The target is an acyl-CoA thioesterase from a Calditrichota bacterium, a member of a class of enzymes that hydrolyse acyl-CoA thioesters. The site combines an exposed stretch of β-strand, the loop that follows it and a neighbouring helix.

Target sequence: MRDIKMNPTGFTKEYEIRWCDVDPNMHMRHTVIGDITDHIRGVYFEQHDISFQKLREMMVGPVLLQYSVRFLREVMMYEKVLVEFQIKSLSRDLRKFRFYHRIYKMDGQIAAEVEVFGAWMDLVKRKITVPPDLVRGVLDHAPMADNFEWMD

The starting design is a 72-residue minibinder: GDRPRIYTVTVNKGDDGQLVLEITVEAADEESVDKLAPKLLKERRKAEERGDDPDTVQRAVDQVLEEFRREN

Backbone model:
């Protein structure tokens, strides 16, 4: 891994921008931003024993209610980026969450930022619910943003 | 599905003086972002070439968004 001049503090994964990930101007398509940030959240939960299969068996899942993306700098084909995951905010009962992602270029500059606001849902009743204890334990140890704040 | 609901589109100046485009939508309608973002990013590139300030770019972006809502 190259030396990164920025100092990311969250959970990170490297991603290479492939030729299938770019638009005709050889810039990373904006849809890739959503894809790789969704992916890193899944990886984080899998590494902490919260698989899609376990969530399915519990009939509980996260639902995303709002998506925000900031486009700061272009990323070119064949560039590598470092994708970061942090928790920016939680309700005290953990039903609601705001996840935060930065996408770093290898020179340390931020190319994009993503915030996702959502909630845990009982998939049978289709109502917002307090997440199971297994999920609560993972959220307690998750990487928090420097500007983390409780929603309530 | 339901019609797209784009809450906000804003243009600000970043730390390096670059124009920063922010789009906020209901997460269930990512297709609207897929269609809209390229149009807005094109406006930002033109604005960067002209040296427009963020307020001028915001007005251009608002016009693109208004047209997008009428067509979709």
């Amino acid at each position: 891994m190259r030396d990164i001049k920025m100092n990311p503090t969250g959970f990170t994964k490297e991603y290479e921008i492939r030729w299938c990930d770019v638009d005709p101007n050889m810039h990373m398509r904006h849809t890739v931003i959503g894809d790789i940030t969704d992916h890193i959240r899944g990886v984080y939960f899998e590494q902490h024993d919260i698989s899609f299969q376990k969530l399915r068996e519990m009939m509980v899942g996260p639902v995303l209610l709002q998506y925000s993306v900031r486009f700061l700098r272009e990323v070119m084909m064949y560039e590598k980026v470092l994708v970061e995951f942090q928790i920016k905010s939680l309700s005290r009962d953990l039903r609601k969450f705001r996840f935060y992602h930065r996408i770093y270029k290898m020179d340390g500059q931020i190319a994009a930022e993503v915030e996702v606001f959502g909630a845990w849902m009982d998939l049978v009743k289709r109502k917002i619910t307090v997440p199971p204890d297994l999920v609560r334990g993972v959220l307690d140890h998750a990487p928090m943003a420097d500007n983390f704040e409780w929603m309530d | 599905g339901d019609r797209p609901r784009i809450y906000t589109v804003t243009v600000n100046k970043g730390d390096d003086g670059q124009l920063v485009l922010e789009i906020t939508v209901e997460a269930a309608d990512e297709e609207s972002v897929d269609k809209l973002a390229p149009k807005l990013l094109k406006e930002r590139r033109k604005a960067e070439e002209r040296g427009d300030d963020p307020d001028t770019v915001q007005r251009a972006v608002d016009q693109v968004l208004e047209e997008f809502r009428r067509e979709n």

On the target, the strand runs from L64 to F71, the loop carries L72, R73 and E74, and the helix presents H30, T31, G34, D35 and D38, with H27 nearby. The binder lays its second strand alongside the target's strand and sets its first helix against H30 and F71.

Each trial makes one replacement in the binder and is compared with the reference, the best design so far, which at first is the starting design. All structures and changes in binding described here are predictions, not measurements.

The first trial, A37→N in the binder's first helix, ranks far lower than the reference. The alanine rests against target H30, and with asparagine there the model cannot place the binder with confidence. A larger, polar side chain probably fits poorly where a methyl group lies close to the histidine ring.

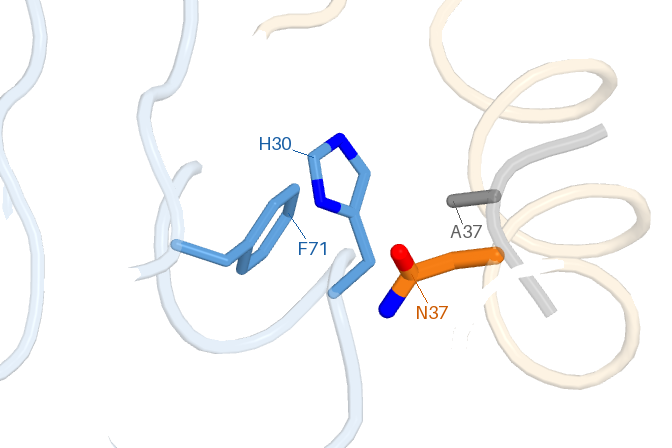
A37→N near target H30 and F71, with the old side chain in gray, the new one in orange and the target's residues in blue. In every panel, a dashed line is a polar contact in that particular model; only those that persist from model to model count as bonds in the text.

With I23→K, in the second strand, predicted affinity decreases sharply. Binder I23 makes a backbone hydrogen bond with target V69 and leans its side chain on F71. The variant has no reliable docking. This position seems to need a close nonpolar fit, which a flexible, charged lysine would struggle to supply.

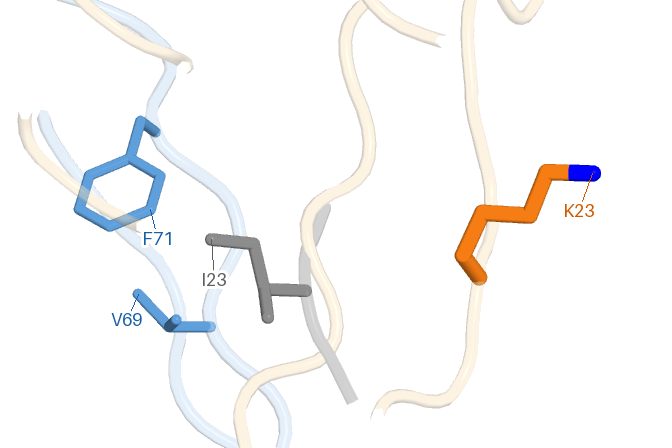
I23→K with target V69 and F71, the variant laid onto the earlier design's pose.

V20→W, earlier in the same strand, is expected to hurt a great deal. The valine sits against target R70 and L72, and its replacement leaves the binding position uncertain. Tryptophan offers more nonpolar surface, but its rigid indole may be too bulky to lie between those side chains while the strands stay paired.

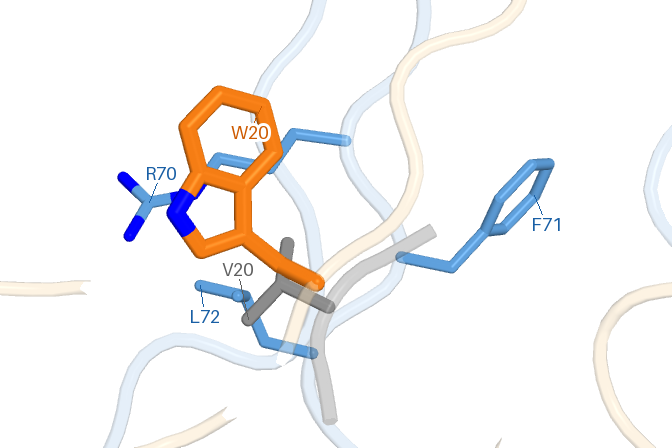
V20→W with target R70, F71 and L72.

Next comes L21→Y, which by the model is much less likely to bind. Binder L21 engages target F71 through both a backbone hydrogen bond and side-chain packing. No dependable complex emerges with tyrosine. Pairing aromatic rings can look attractive, but the space beside F71 may be shaped for leucine's compact branch.

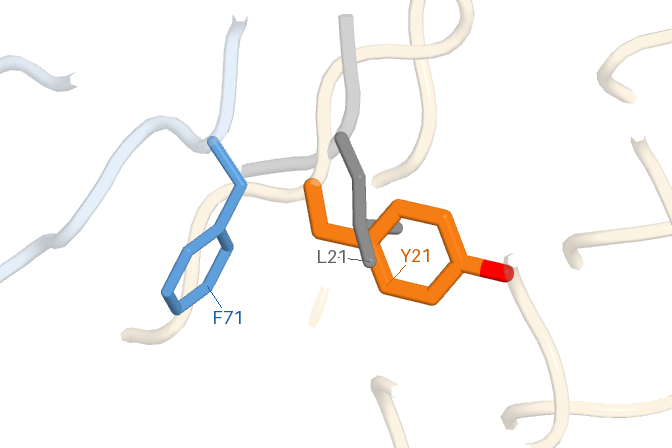
L21→Y beside target F71.

Predicted affinity is lower for R45→Y, in the first helix. The arginine hydrogen-bonds to target H27 and forms a salt bridge with E74, whereas the variant's placement is in doubt. Tyrosine cannot make that salt bridge, but the trial does not separate losing the charge from the difficulty of fitting a large ring.

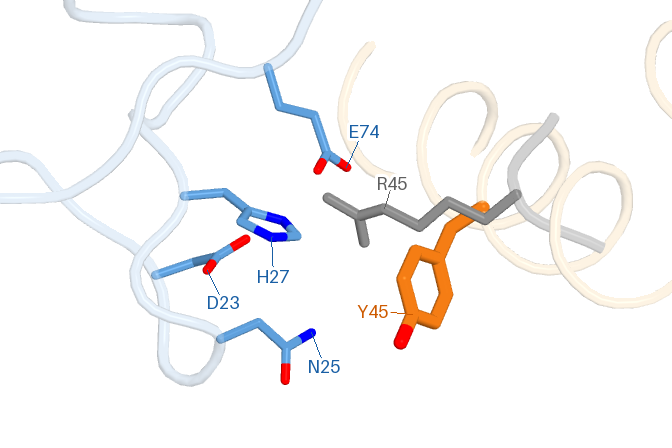
R45→Y with target D23, N25, H27 and E74.

I23→V also ranks far below the reference. Valine keeps the β-branching and could in principle keep the backbone bond to target V69, yet the model finds no convincing arrangement. It is only one carbon smaller than isoleucine. Taken with the lysine result, this suggests that nonpolar character is not enough, and that the side chain needs the reach and shape to meet F71.

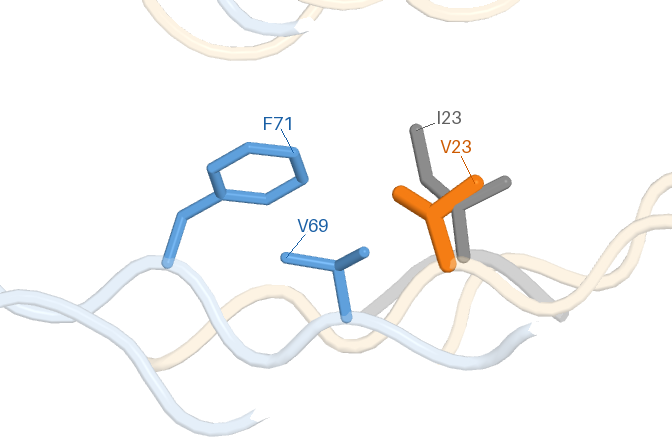
I23→V with target V69 and F71.

V25→P, near the end of the second strand, brings a large drop in predicted affinity. Binder V25 pairs its backbone with target Y67 and also touches that residue with its side chain. The proline variant cannot be docked with any certainty. Proline lacks an amide hydrogen and restricts the backbone, so it probably disrupts the strand pairing.

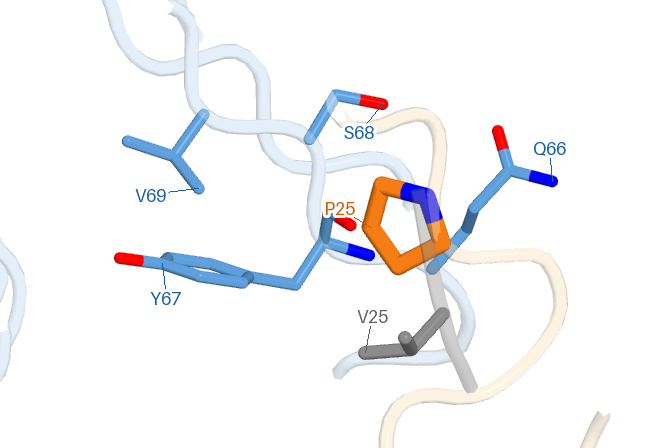
V25→P with target Q66, Y67, S68 and V69, the variant laid onto the earlier design's pose.

At the same position, V25→I is expected to hurt badly. Isoleucine suits a strand and retains the backbone groups that pair with target Y67, but again the binder has no trustworthy placement. The added carbon is the likely problem, implying little spare room here.

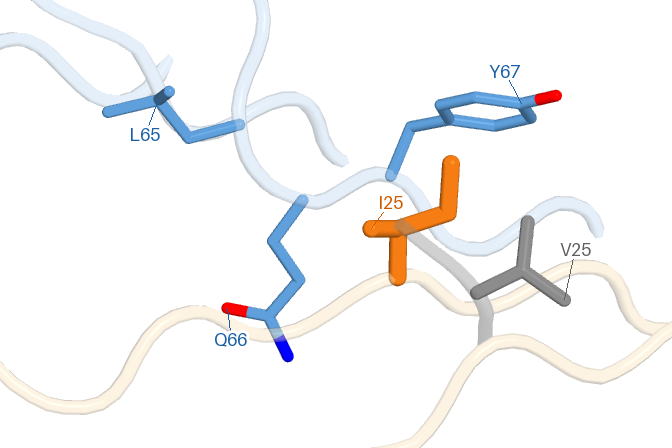
V25→I with target L65, Q66 and Y67.

L21→M ranks lower, though the drop is smaller than with tyrosine. Where leucine lies against target F71, methionine gives a complex the model is unsure of. It is similar in size and also nonpolar, but unbranched and more flexible, so both replacements point to a preference for leucine's particular shape.

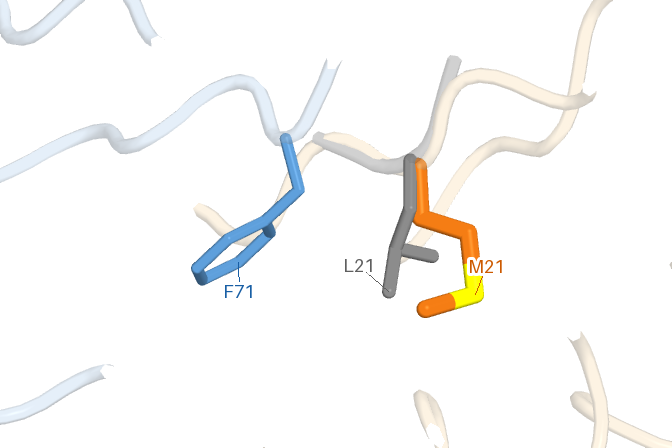
L21→M beside target F71.

With V25→A, predicted affinity increases greatly, and this design becomes the reference. Alanine keeps both the backbone hydrogen bond and the packing with target Y67, while the neighbouring binder T24 loses its hydrogen bond to target S68. The contacts alone do not explain the gain. The series does suggest a reading: the position is tight and needs an ordinary backbone, so isoleucine crowds it, proline spoils the pairing and alanine lets the strands settle together.

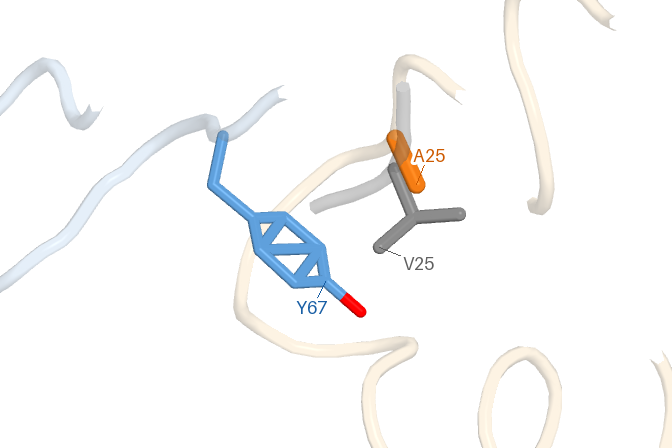
V25→A beside target Y67.

E30→R, in the first helix, is expected to help, and it is carried forward along with A25. The glutamate only grazes target Y67, and in the starting design it lies close to the like charge of target D38. Arginine forms a salt bridge with D38 and lies against Y67. Turning a likely repulsion into an attraction, with a long side chain that also covers the tyrosine, plausibly accounts for the gain.

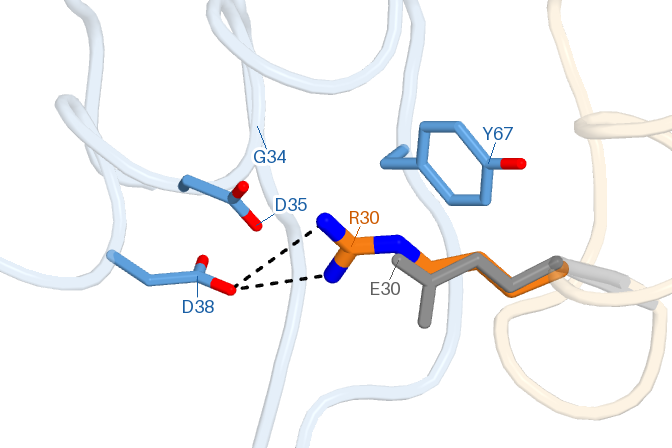
E30→R with target G34, D35, D38 and Y67.

L21→Y, tried on the reference that now holds A25 and R30, ranks far lower. This time the modelled complex shows what changes: the backbone hydrogen bond to target F71 survives, but the side-chain packing is gone. Strand pairing alone is apparently not enough at this position.

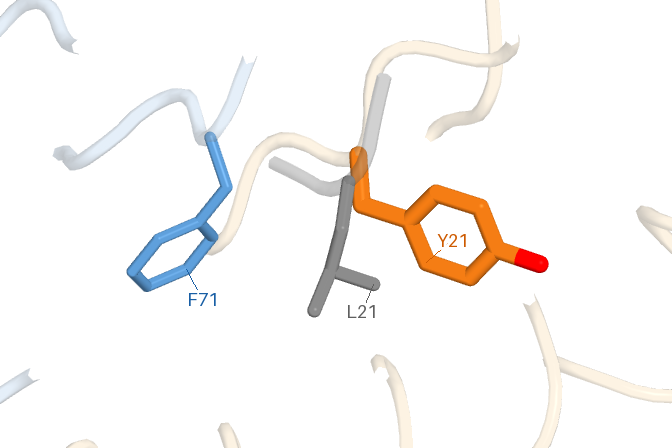
L21→Y and target F71 in the design carrying A25 and R30.

R45→H leaves predicted affinity essentially unchanged, and the reference keeps its arginine. In this design R45 forms salt bridges with target D23 and E74 and a hydrogen bond with H27, while histidine makes no lasting contact with the target. Those polar links therefore seem to add little here, perhaps because water competes for them. The earlier drop with tyrosine may reflect its larger ring or the different reference.

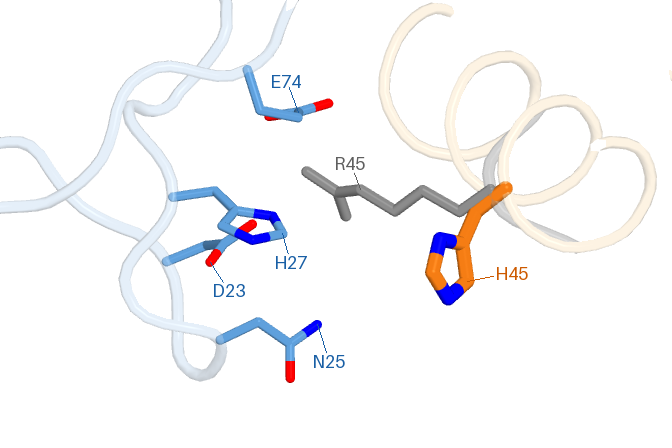
R45→H with target D23, N25, H27 and E74.

By the model, L19→R in the second strand is less likely to bind. The leucine only brushes target F71 and L72, and the arginine holds no steady contact, but the interface shifts elsewhere. Binder R30 gains packing with target G34 and a salt bridge with D35, and binder A37 reaches F71. Meanwhile binder A25 loses its packing with Y67, and binder R44 its packing with F71. The new contacts apparently fail to make up for the lost ones, so even a marginal residue may influence how the whole binder sits.

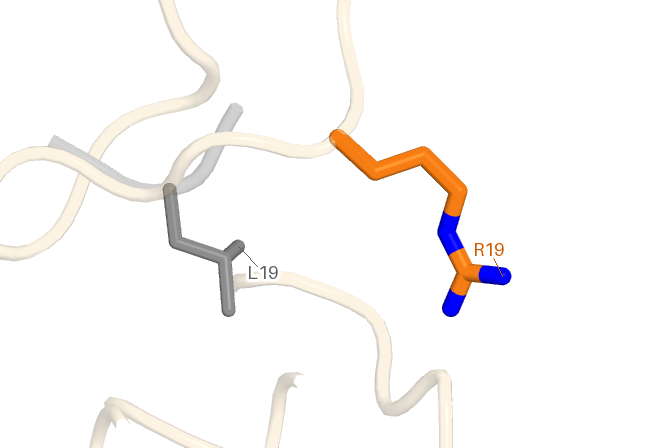
L19→R, with the old binder laid onto the new pose and no target residue close enough to be drawn.

V57→T, in the binder's second helix, ranks higher and joins A25 and R30 in the reference. Neither side chain keeps contact with the target, and elsewhere binder R44 loses a salt bridge with target E74. These contacts do not explain the improvement. Exchanging a methyl group for a hydroxyl may act indirectly, through the binder's own fold.

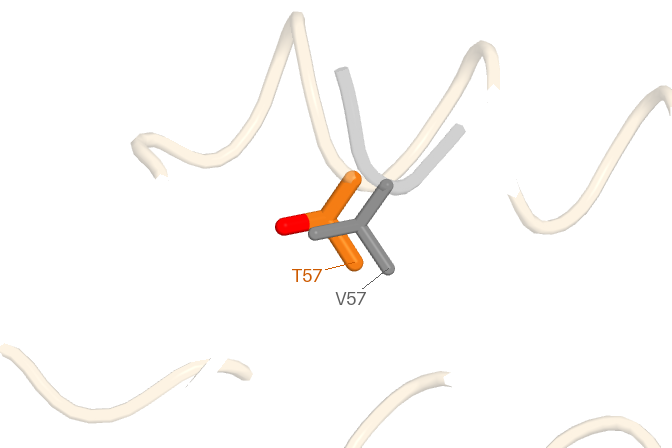
V57→T, with no target residue close enough to be drawn.

On this updated reference, L21→Y makes predicted affinity much lower. As before, tyrosine retains the backbone bond to target F71 and gives up leucine's packing against it. The same result in three backgrounds argues that the preference belongs to the position itself.

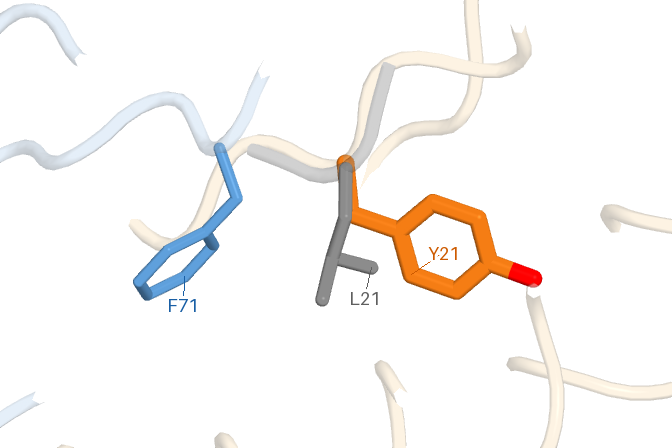
L21→Y and target F71 in the design carrying A25, R30 and T57.

The best design overall combines V25→A, E30→R and V57→T. It ranks far higher than the starting design, and its interface is predicted with confidence.

Final sequence: GDRPRIYTVTVNKGDDGQLVLEITAEAADRESVDKLAPKLLKERRKAEERGDDPDTTQRAVDQVLEEFRREN

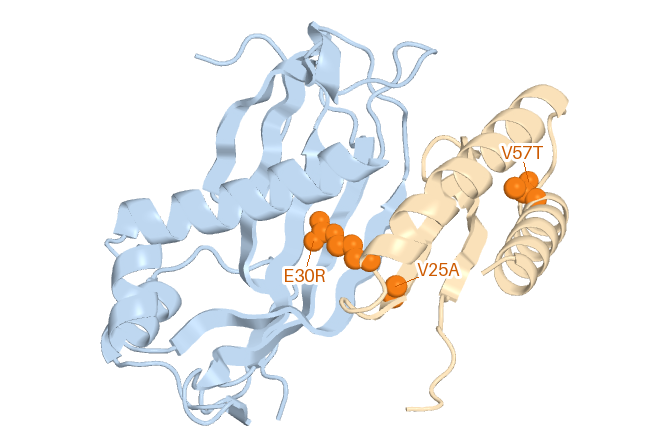
The whole final complex, with the target in pale blue, the binder in pale orange and the side chains that differ from the start as orange spheres.

Against this target, the predictions favor a binder that extends the β-sheet, with the backbones of binder L21, I23, A25 and A27 hydrogen-bonded to target F71, V69, Y67 and L65, respectively. The side chains along this strand need to be closely sized: valine at 20 against target R70 and L72, leucine at 21 and isoleucine at 23 against F71, and a small alanine at 25 against Y67. Binder L41 and R44 complete the cover over F71.

In the binder's first helix, the predictions favor keeping alanine at 37 against target H30, and placing arginine at 30, where it meets the acidic D38 and the aromatic Y67. The polar contacts of binder R45 appear dispensable in the improved design, and threonine at 57 is preferred for reasons the interface does not reveal.

The replacements to avoid, by the model, are large aromatics at binder positions 20, 21 and 45, positive charge at 19 or 23, asparagine at 37, and proline or added bulk at 25. Even conservative exchanges at 21 and 23 lower predicted affinity, so shape appears to matter there as much as nonpolar character.